# Designing a nanobody against Prp

The target is the ribosomal processing cysteine protease Prp from Erysipelotrichaceae.

Target sequence: MIHIAVNESNHRIVDLEIKGHAGSDVYGHDLVCAVVSGIGTGLCNALDELCGVKDIVVEEGHISIHIQHPSERTELILRTGLIQLQTAMEANRKFIIIKISEV

Starting nanobody, numbered sequentially rather than by an antibody scheme: QVQLVESGGGLVQPGGSLRLSCAASGSTFGFLPRGWYRQAPGKQRELVAHIFRSGSADYADSVKGRFTISRDNAKNTVYLQMNSLKPEDTAVYYCNELRYWGADLDELEEDEYSSWGQGTQVTVSS

This is the structural model for those sequences.
Amino acid sequence: MIHIAVNESNHRIVDLEIKGHAGSDVYGHDLVCAVVSGIGTGLCNALDELCGVKDIVVEEGHISIHIQHPSERTELILRTGLIQLQTAMEANRKFIIIKISEV
Amino acid sequence: QVQLVESGGGLVQPGGSLRLSCAASGSTFGFLPRGWYRQAPGKQRELVAHIFRSGSADYADSVKGRFTISRDNAKNTVYLQMNSLKPEDTAVYYCNELRYWGADLDELEEDEYSSWGQGTQVTVSS
Repeated sequence: MIHIAVNESNHRIVDLEIKGHAGSDVYGHDLVCAVVSGIGTGLCNALDELCGVKDIVVEEGHISIHIQHPSERTELILRTGLIQLQTAMEANRKFIIIKISEV
Repeated sequence: QVQLVESGGGLVQPGGSLRLSCAASGSTFGFLPRGWYRQAPGKQRELVAHIFRSGSADYADSVKGRFTISRDNAKNTVYLQMNSLKPEDTAVYYCNELRYWGADLDELEEDEYSSWGQGTQVTVSS
């Protein structure tokens, strides 16, 4: 199970975290992890390259992004990534959970 | 903050039909799934159906085949067509954005970002 957690403050995203695995014992589950990892790491690279976001952790089974200074640019990039992750979830509903919380 | 307004409820005889509407404004995550919930007196609020921006939808077993959820993205409005209504469908019906969704929909959790409106009463009585 892949868990995607998003924290909002004042209608802006301040945290995004991706944890877990879709499962490794069935063909196609590795493809789900690959899609999510590709979107997640691409999102991290875009935030770093385009917005200078440095508070990023990327490791096996875990991506964590913290936004110190939310801006219009970070919001556009993060919302784009969430739309892509939701698209992956719609195609793989049994393996992906998304939760959005206010902090 | 999203504001959702439900309408279209009423009194209907068993076997009748109703169409509920849910108009939305102020959403910052317009791509989030929309859902219809219902709460009968003395019972917990339960998910009835949800629909993704793409039009893909899921239903509770108790309404599958009788209810149809649909979405007009241009009007930011979600509809629930309820056919073959039964007395057990009597409840206040609410719509909301799903801020927790995925593989397991067995339990409803209150979403801290969502506020519930007044809802629309549906009464199925002979």

All structures and binding outcomes here are computer predictions, not measurements.

## The CDR loops and the target's Lys99

What happens when the nanobody takes Pro33→Glu + Ser56→Tyr + Tyr113→Leu? Predicted affinity falls, and the starting design remains the running best. Originally, Pro33 in CDR1 grazes the target's Gln86, Ser56 in CDR2 hydrogen-bonds to its Arg93, and Tyr113 in CDR3 has no lasting contact. The variant cannot be placed reliably, so the cause is unclear.

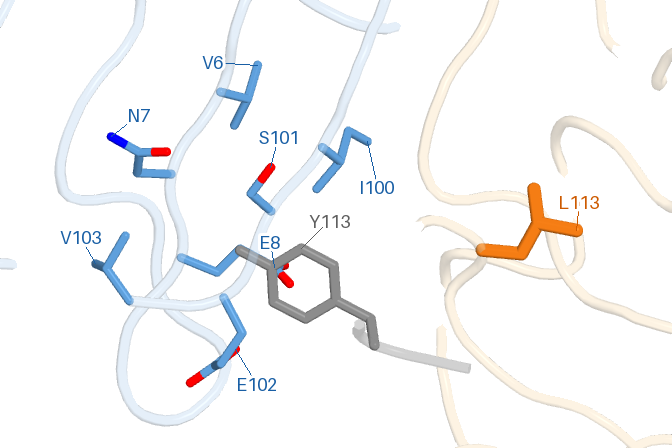
Tyr113→Leu is overlaid on the earlier pose near target Glu8, Ile100 and Glu102, with old side chains gray, new ones orange and target residues blue. Dashes in these pictures mark polar contacts in a single prediction; the description keeps to bonds found in a majority of the models.

How does Glu112→Asp in CDR3 fare? Predicted affinity rises sharply, making this the running best. The glutamate has no steady partner, whereas the aspartate forms a salt bridge with the target's Lys99. The charge is unchanged, so the shorter side chain probably positions it better. Contacts shift elsewhere too: binder Phe31 trades the target's Ile83 for Ile98.

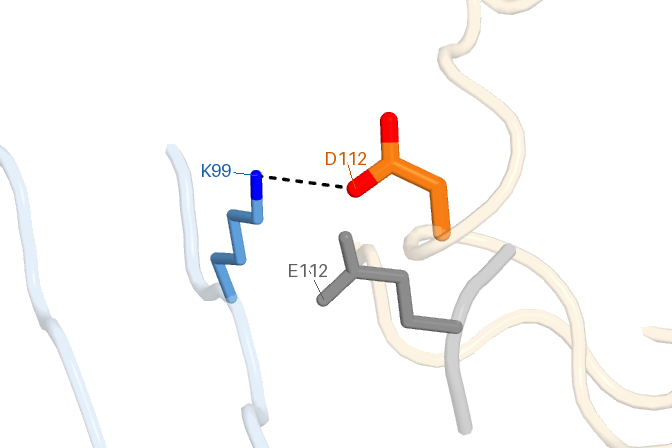
Glu112→Asp is shown beside target Lys99, with the old binder overlaid on the new pose.

## The aromatic contacts

Does the complex benefit from Phe29→Tyr + Arg53→Tyr + Tyr100→Leu? The calculation strongly disfavors this design. In CDR1, Tyr29 gains a hydrogen bond to the target's Glu8 but gives up packing against Leu82 and Ile100. Binder position 53 goes from no regular contact to brushing Gln86 and Glu90, while position 100 moves from the target's Ile97 to Lys99. Lost hydrophobic packing may matter, but no single mutation can be blamed.

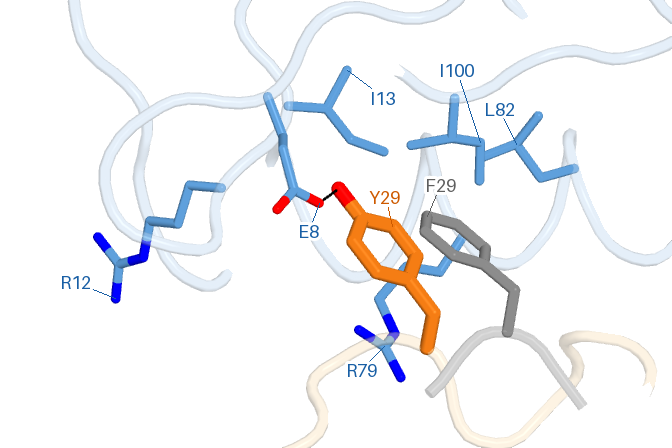
Phe29→Tyr is shown among target Glu8, Ile13, Arg79, Leu82 and Ile100.

What about Ser27→Glu + Arg53→Gln + Trp101→Met? Predicted affinity drops steeply. Glu27 hydrogen-bonds to the target's His11, where serine only skimmed Arg79, and Gln53 just reaches Gln86. In CDR3, Met101 keeps tryptophan's backbone bond to the target's Ile98 but loses Glu90 and Arg93. A slim, flexible side chain may cover this patch less well than a broad ring.

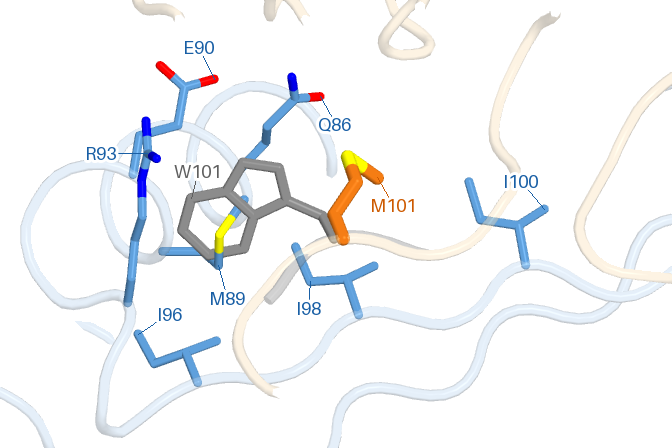
Trp101→Met is shown with target Gln86, Met89, Glu90, Arg93 and Ile98.

What follows from Phe29→Tyr + Phe52→Tyr + Ser56→Asp? The set is predicted to stabilize the complex and becomes the running best. This time Tyr29 hydrogen-bonds to the target's Glu8 and Arg79 and keeps Ile100, though it again loses Leu82. In CDR2, Tyr52 rests against Arg93 as phenylalanine did. Position 56, unengaged in the previous best, now forms a salt bridge with Arg93, despite the like charge of the target's Glu90 nearby. The added polar bonds plausibly explain the gain, though their shares cannot be separated.

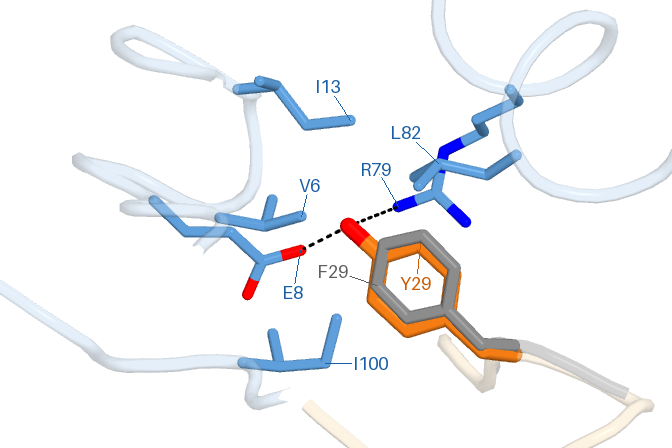
Phe29→Tyr is shown with target Glu8, Ile13, Arg79, Leu82 and Ile100.

Where does Phe31→Leu + Ala103→Pro + Asp112→Phe lead? Predicted affinity falls heavily, and no trustworthy pose emerges. In the running best, Phe31 lies against the target's Leu82, Gln86 and Ile98, Ala103 bonds to the Arg93 backbone, and Asp112 pairs with Lys99. Leucine is smaller, proline has no backbone NH to donate, and phenylalanine has no charge, so each could contribute.

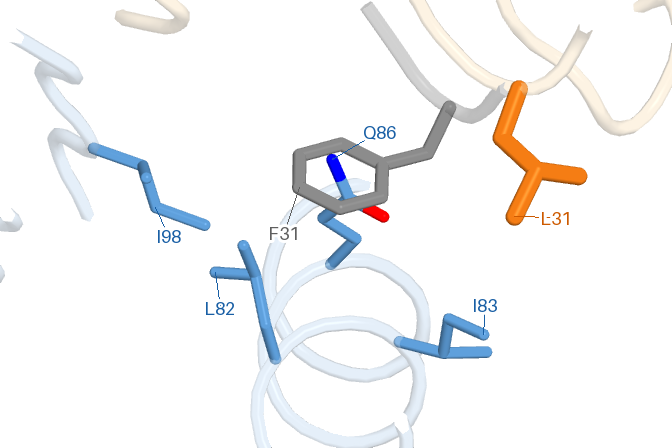
Phe31→Leu is shown near target Leu82, Ile83, Gln86 and Ile98.

## CDR3 along the target's strand

How does the calculation treat Trp101→Phe + Leu108→Ile + Glu109→Lys? The design is strongly disfavored. Phe101 retains the target's Gln86, Met89 and Ile98 but no longer reaches Glu90, Arg93 or Ile96. Binder positions 108 and 109 make no sustained contact before or after. The smaller ring is the likeliest cause, although the charge reversal could act indirectly.

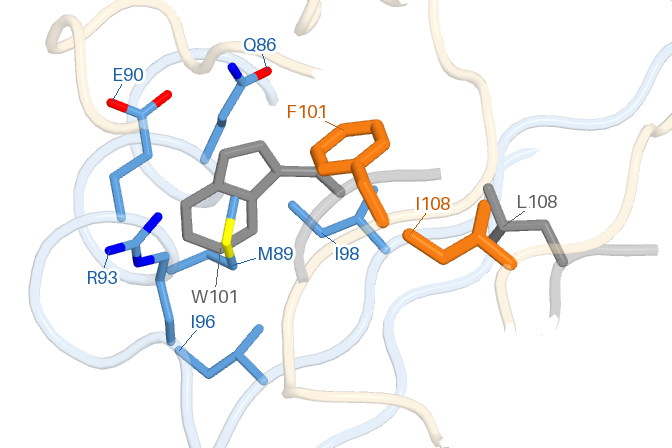
Trp101→Phe + Leu108→Ile is shown with target Gln86, Met89, Glu90, Arg93, Ile96 and Ile98.

What comes of Tyr52→Phe + Ser54→Asn + Tyr100→Arg? The combination is predicted to destabilize the complex greatly. Phe52 still lies against the target's Arg93, but Asn54 loses serine's hydrogen bond to Glu90. Arg100 keeps the contact with Ile97 and adds the target's Lys99, bringing positive charges together. The missing bond or that proximity could be costly.

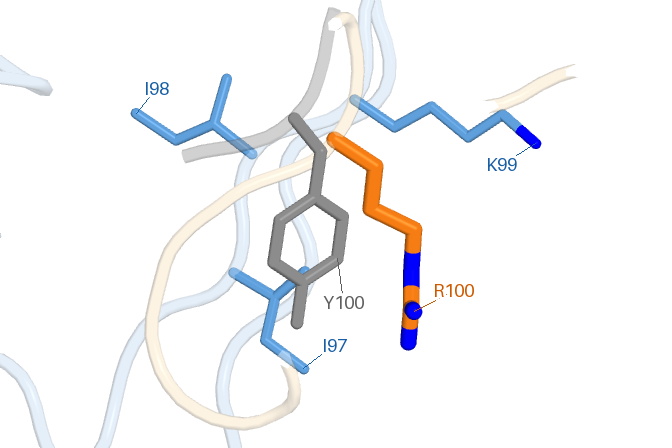
Tyr100→Arg is shown beside target Ile97, Ile98 and Lys99.

What is the effect of Tyr29→Phe + Arg99→Lys + Trp101→Phe? Predicted affinity plunges, and the binder's placement is uncertain. The mutations remove the hydroxyl that bonds to the target's Glu8 and Arg79, shorten the side chain lying against its Ile100, and shrink the ring over its Met89. Each is chemically conservative, yet together they may loosen much of the interface.

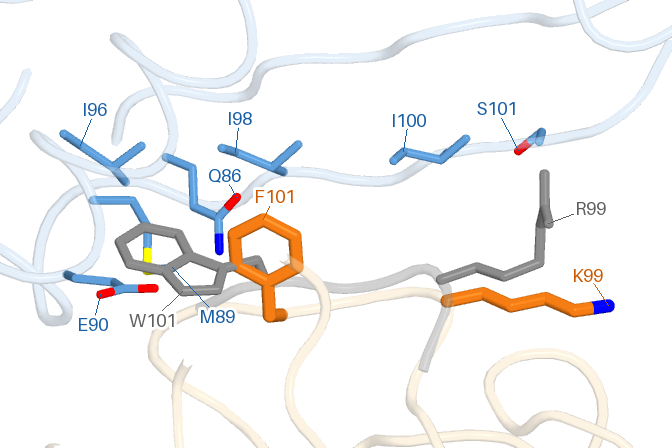
Trp101→Phe + Arg99→Lys is shown near target Gln86, Met89, Ile98 and Ile100.

How does Trp101→Tyr + Gly102→Asp + Asp111→His turn out? The calculation heavily disfavors it and finds no dependable pose. Beyond replacing tryptophan's broad ring, the design adds a side chain where Gly102 passes close to the target's Arg93 and Ile96. It also removes the acid through which Asp111 pairs with the target's Lys99. Which change matters most is unresolved.

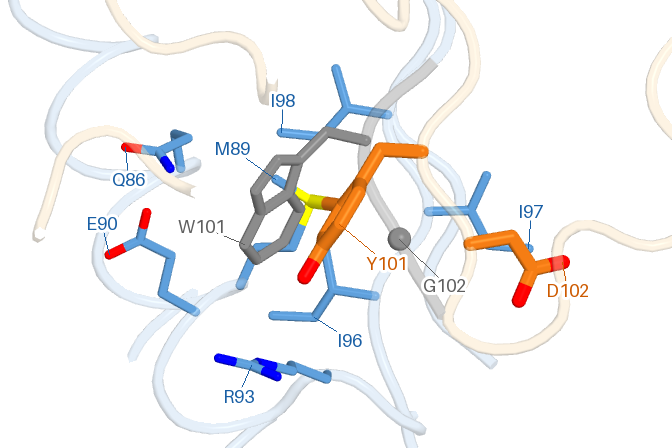
Trp101→Tyr + Gly102→Asp is shown with target Met89, Arg93, Ile96 and Ile98.

Does Arg99→Val + Tyr100→Phe + Gly102→Asp suit this surface? Predicted affinity is far lower, again without a credible arrangement. In the running best, binder Arg99 pairs backbones with the target's Ile100, and Tyr100 leans on Ile97. Valine and phenylalanine generally suit strands, so suspicion falls on arginine's lost reach or the replaced glycine.

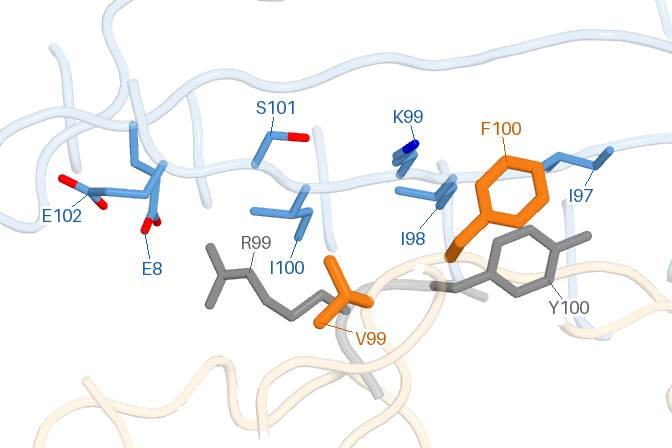
Arg99→Val + Tyr100→Phe is shown along target Ile97, Ile98, Lys99 and Ile100.

## Around the target's Arg93 and Met89

What does Asp56→Lys + Gly102→Pro + Asp112→Glu do? It is predicted to destabilize the complex severely, leaving no well-defined pose. Lysine puts a positive charge where aspartate paired with the target's Arg93, and proline restricts a flexible CDR3 backbone. Position 112 returns to the glutamate that earlier failed to engage the target's Lys99. All are plausible liabilities.

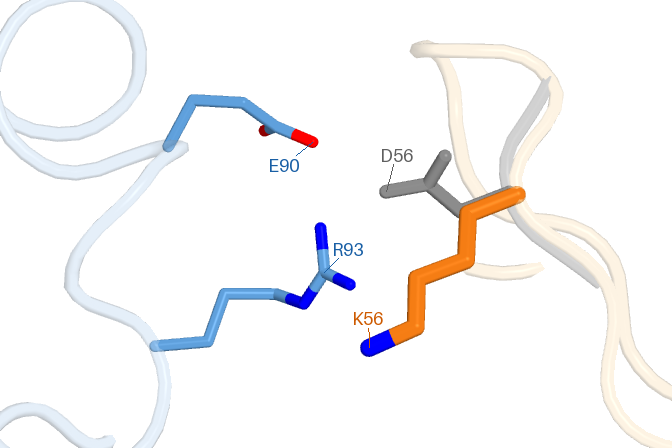
Asp56→Lys is overlaid on the earlier pose beside target Glu90 and Arg93.

What if the binder carries Tyr29→Ile + Arg99→Met + Trp101→Leu? Predicted affinity falls a long way, and the pose is unreliable. These nonpolar side chains cannot reproduce Tyr29's hydrogen bonds to the target's Glu8 and Arg79, arginine's charge, or tryptophan's span from Gln86 to Ile98. Hydrophobicity alone seems insufficient here.

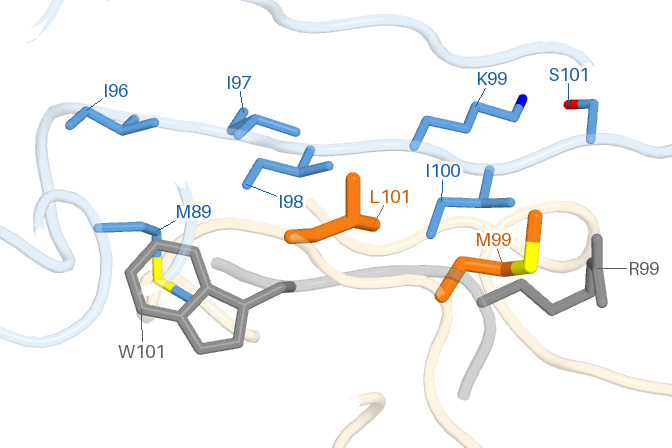
Trp101→Leu + Arg99→Met is shown near target Met89, Ile96, Ile98 and Ile100.

How does the complex respond to Tyr52→Phe + Tyr100→Val + Trp101→Phe? This design is strongly disfavored. Phe101 packs only against the target's Gln86 and Met89, Val100 shifts from Ile97 to Lys99, and Phe52 leaves Arg93. Binder Ser54 and Asp56 also lose their bonds to Glu90 and Arg93, suggesting that CDR2 loosens as a whole.

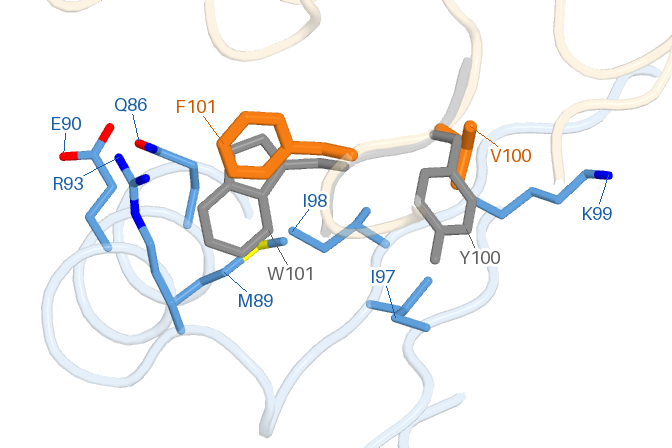
Trp101→Phe + Tyr100→Val is shown with target Gln86, Met89, Arg93, Ile97 and Lys99.

What does Trp101→Leu do alone? Predicted affinity drops sharply. Leucine preserves the backbone bond to the target's Ile98 and still touches Met89 and Ile98, but it loses Gln86, Glu90, Arg93 and Ile96. With the mutation isolated, the result suggests that backbone pairing needs a large side chain alongside it, bridging the target's helix and strand.

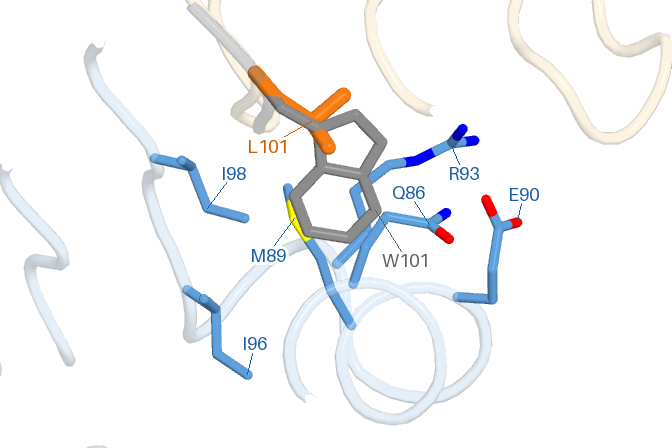
Trp101→Leu is shown among target Gln86, Met89, Glu90, Arg93, Ile96 and Ile98.

## The target's Glu8 patch and strand edge

What results from Thr28→Lys + Tyr100→Leu + Ala103→Gly? The calculation favors this design, which becomes the running best. Threonine only grazed the target's Arg79, whereas Lys28 forms salt bridges with Glu8 and Glu75 and hydrogen bonds with His11 and Arg79. A long, positive side chain appears well matched to those acids. Leu100 exchanges the target's Ile97 for Lys99. Gly103 gives up alanine's packing on Arg93 and Lys94 but adds a backbone bond to Ile96. The lysine is an appealing explanation, though it is not tested alone.

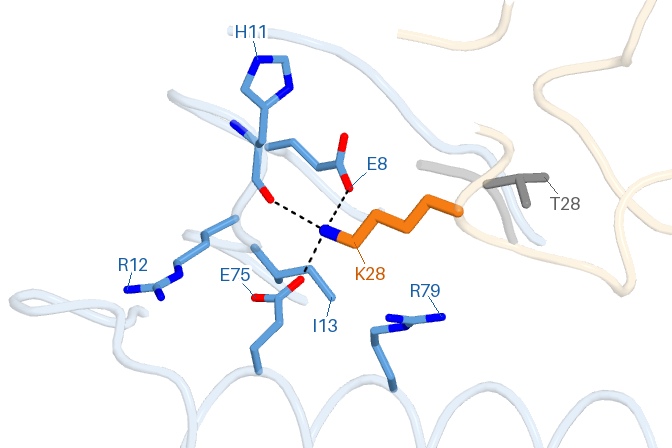
Thr28→Lys is shown with target Glu8, His11, Glu75 and Arg79.

What about Tyr52→Trp + Ser54→Thr + Arg99→Lys? Predicted affinity declines steeply. Trp52 still packs against the target's Arg93, and the binder's new Lys99 keeps the backbone bond to Ile100. Thr54 touches the target's Glu90 without serine's hydrogen bond. That loss may contribute, but such modest contact changes do not explain so large a drop.

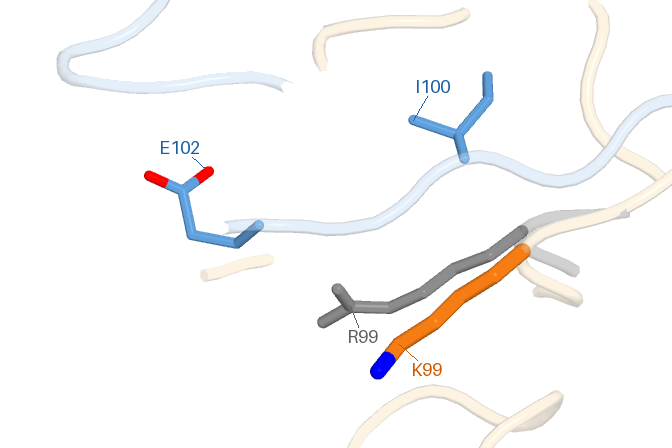
Arg99→Lys is shown near target Ile100 and Glu102.

How does Trp101→Phe fare by itself? It is predicted to destabilize the complex substantially. The backbone bond to the target's Ile98 survives, but packing on Glu90, Arg93 and Ile96 disappears. Binder Phe31 and Leu32 also lose the target's Ile98 and Ile100, respectively. Aromatic character is apparently not enough without tryptophan's size and shape.

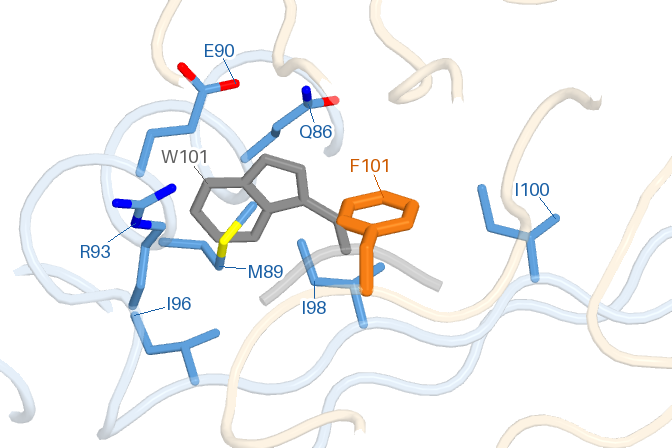
Trp101→Phe is shown with target Gln86, Met89, Glu90, Arg93, Ile96 and Ile98.

What is the effect of Gly102→Asp alone? The calculation strongly disfavors it. Glycine only skims the target's Arg93, Ile96 and Ile97, while aspartate gains a salt bridge with Arg93. However, binder Gly103 loses its backbone bond to Ile96. Glycine probably permits a close fit or backbone shape worth more than the added charge pair.

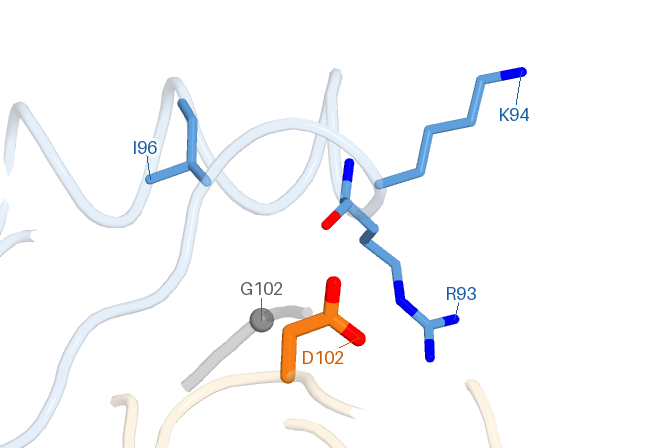
Gly102→Asp is shown beside target Arg93, Lys94 and Ile96.

## What this target wants from a binder

The best design overall carries Thr28→Lys + Phe29→Tyr + Phe52→Tyr + Ser56→Asp + Tyr100→Leu + Ala103→Gly + Glu112→Asp. Its modelled interface is confident, and its predicted affinity is far above that of the start.

Final sequence: QVQLVESGGGLVQPGGSLRLSCAASGSKYGFLPRGWYRQAPGKQRELVAHIYRSGDADYADSVKGRFTISRDNAKNTVYLQMNSLKPEDTAVYYCNELRLWGGDLDELEEDDYSSWGQGTQVTVSS

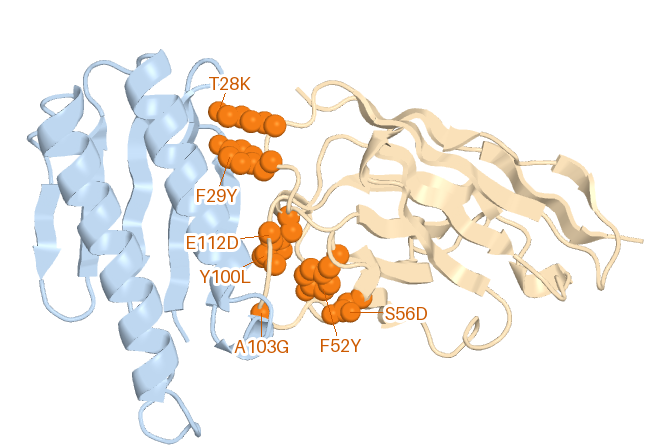
The whole final complex is shown with the target pale blue, the binder pale orange and side chains that differ from the start as orange spheres.

The predictions favor a CDR3 that pairs its backbone with the target's strand, through binder Arg99, Trp101 and Gly103. Single mutations give the firmest guidance: tryptophan at 101 to span helix and strand, glycine at 102 for a close fit, and aspartate at 112 to join Asp111 against the target's Lys99.

Support for the rest comes from combined mutations and modelled contacts. In CDR1, the predictions favor Lys28 and Tyr29 bonding to the target's Glu8 patch, with hydrophobic Phe31 and Leu32 covering Leu82, Ile98 and Ile100. In CDR2, they favor Tyr52 and Asp56 against the target's Arg93, and Ser54 bonding to Glu90.

The calculations argue against shrinking Trp101 or replacing Gly102, even to gain a salt bridge. Designs that replace binder Arg99, Ser54 or the acids facing the target's Lys99 with other chemistry also fare poorly in prediction, though those changes are never isolated.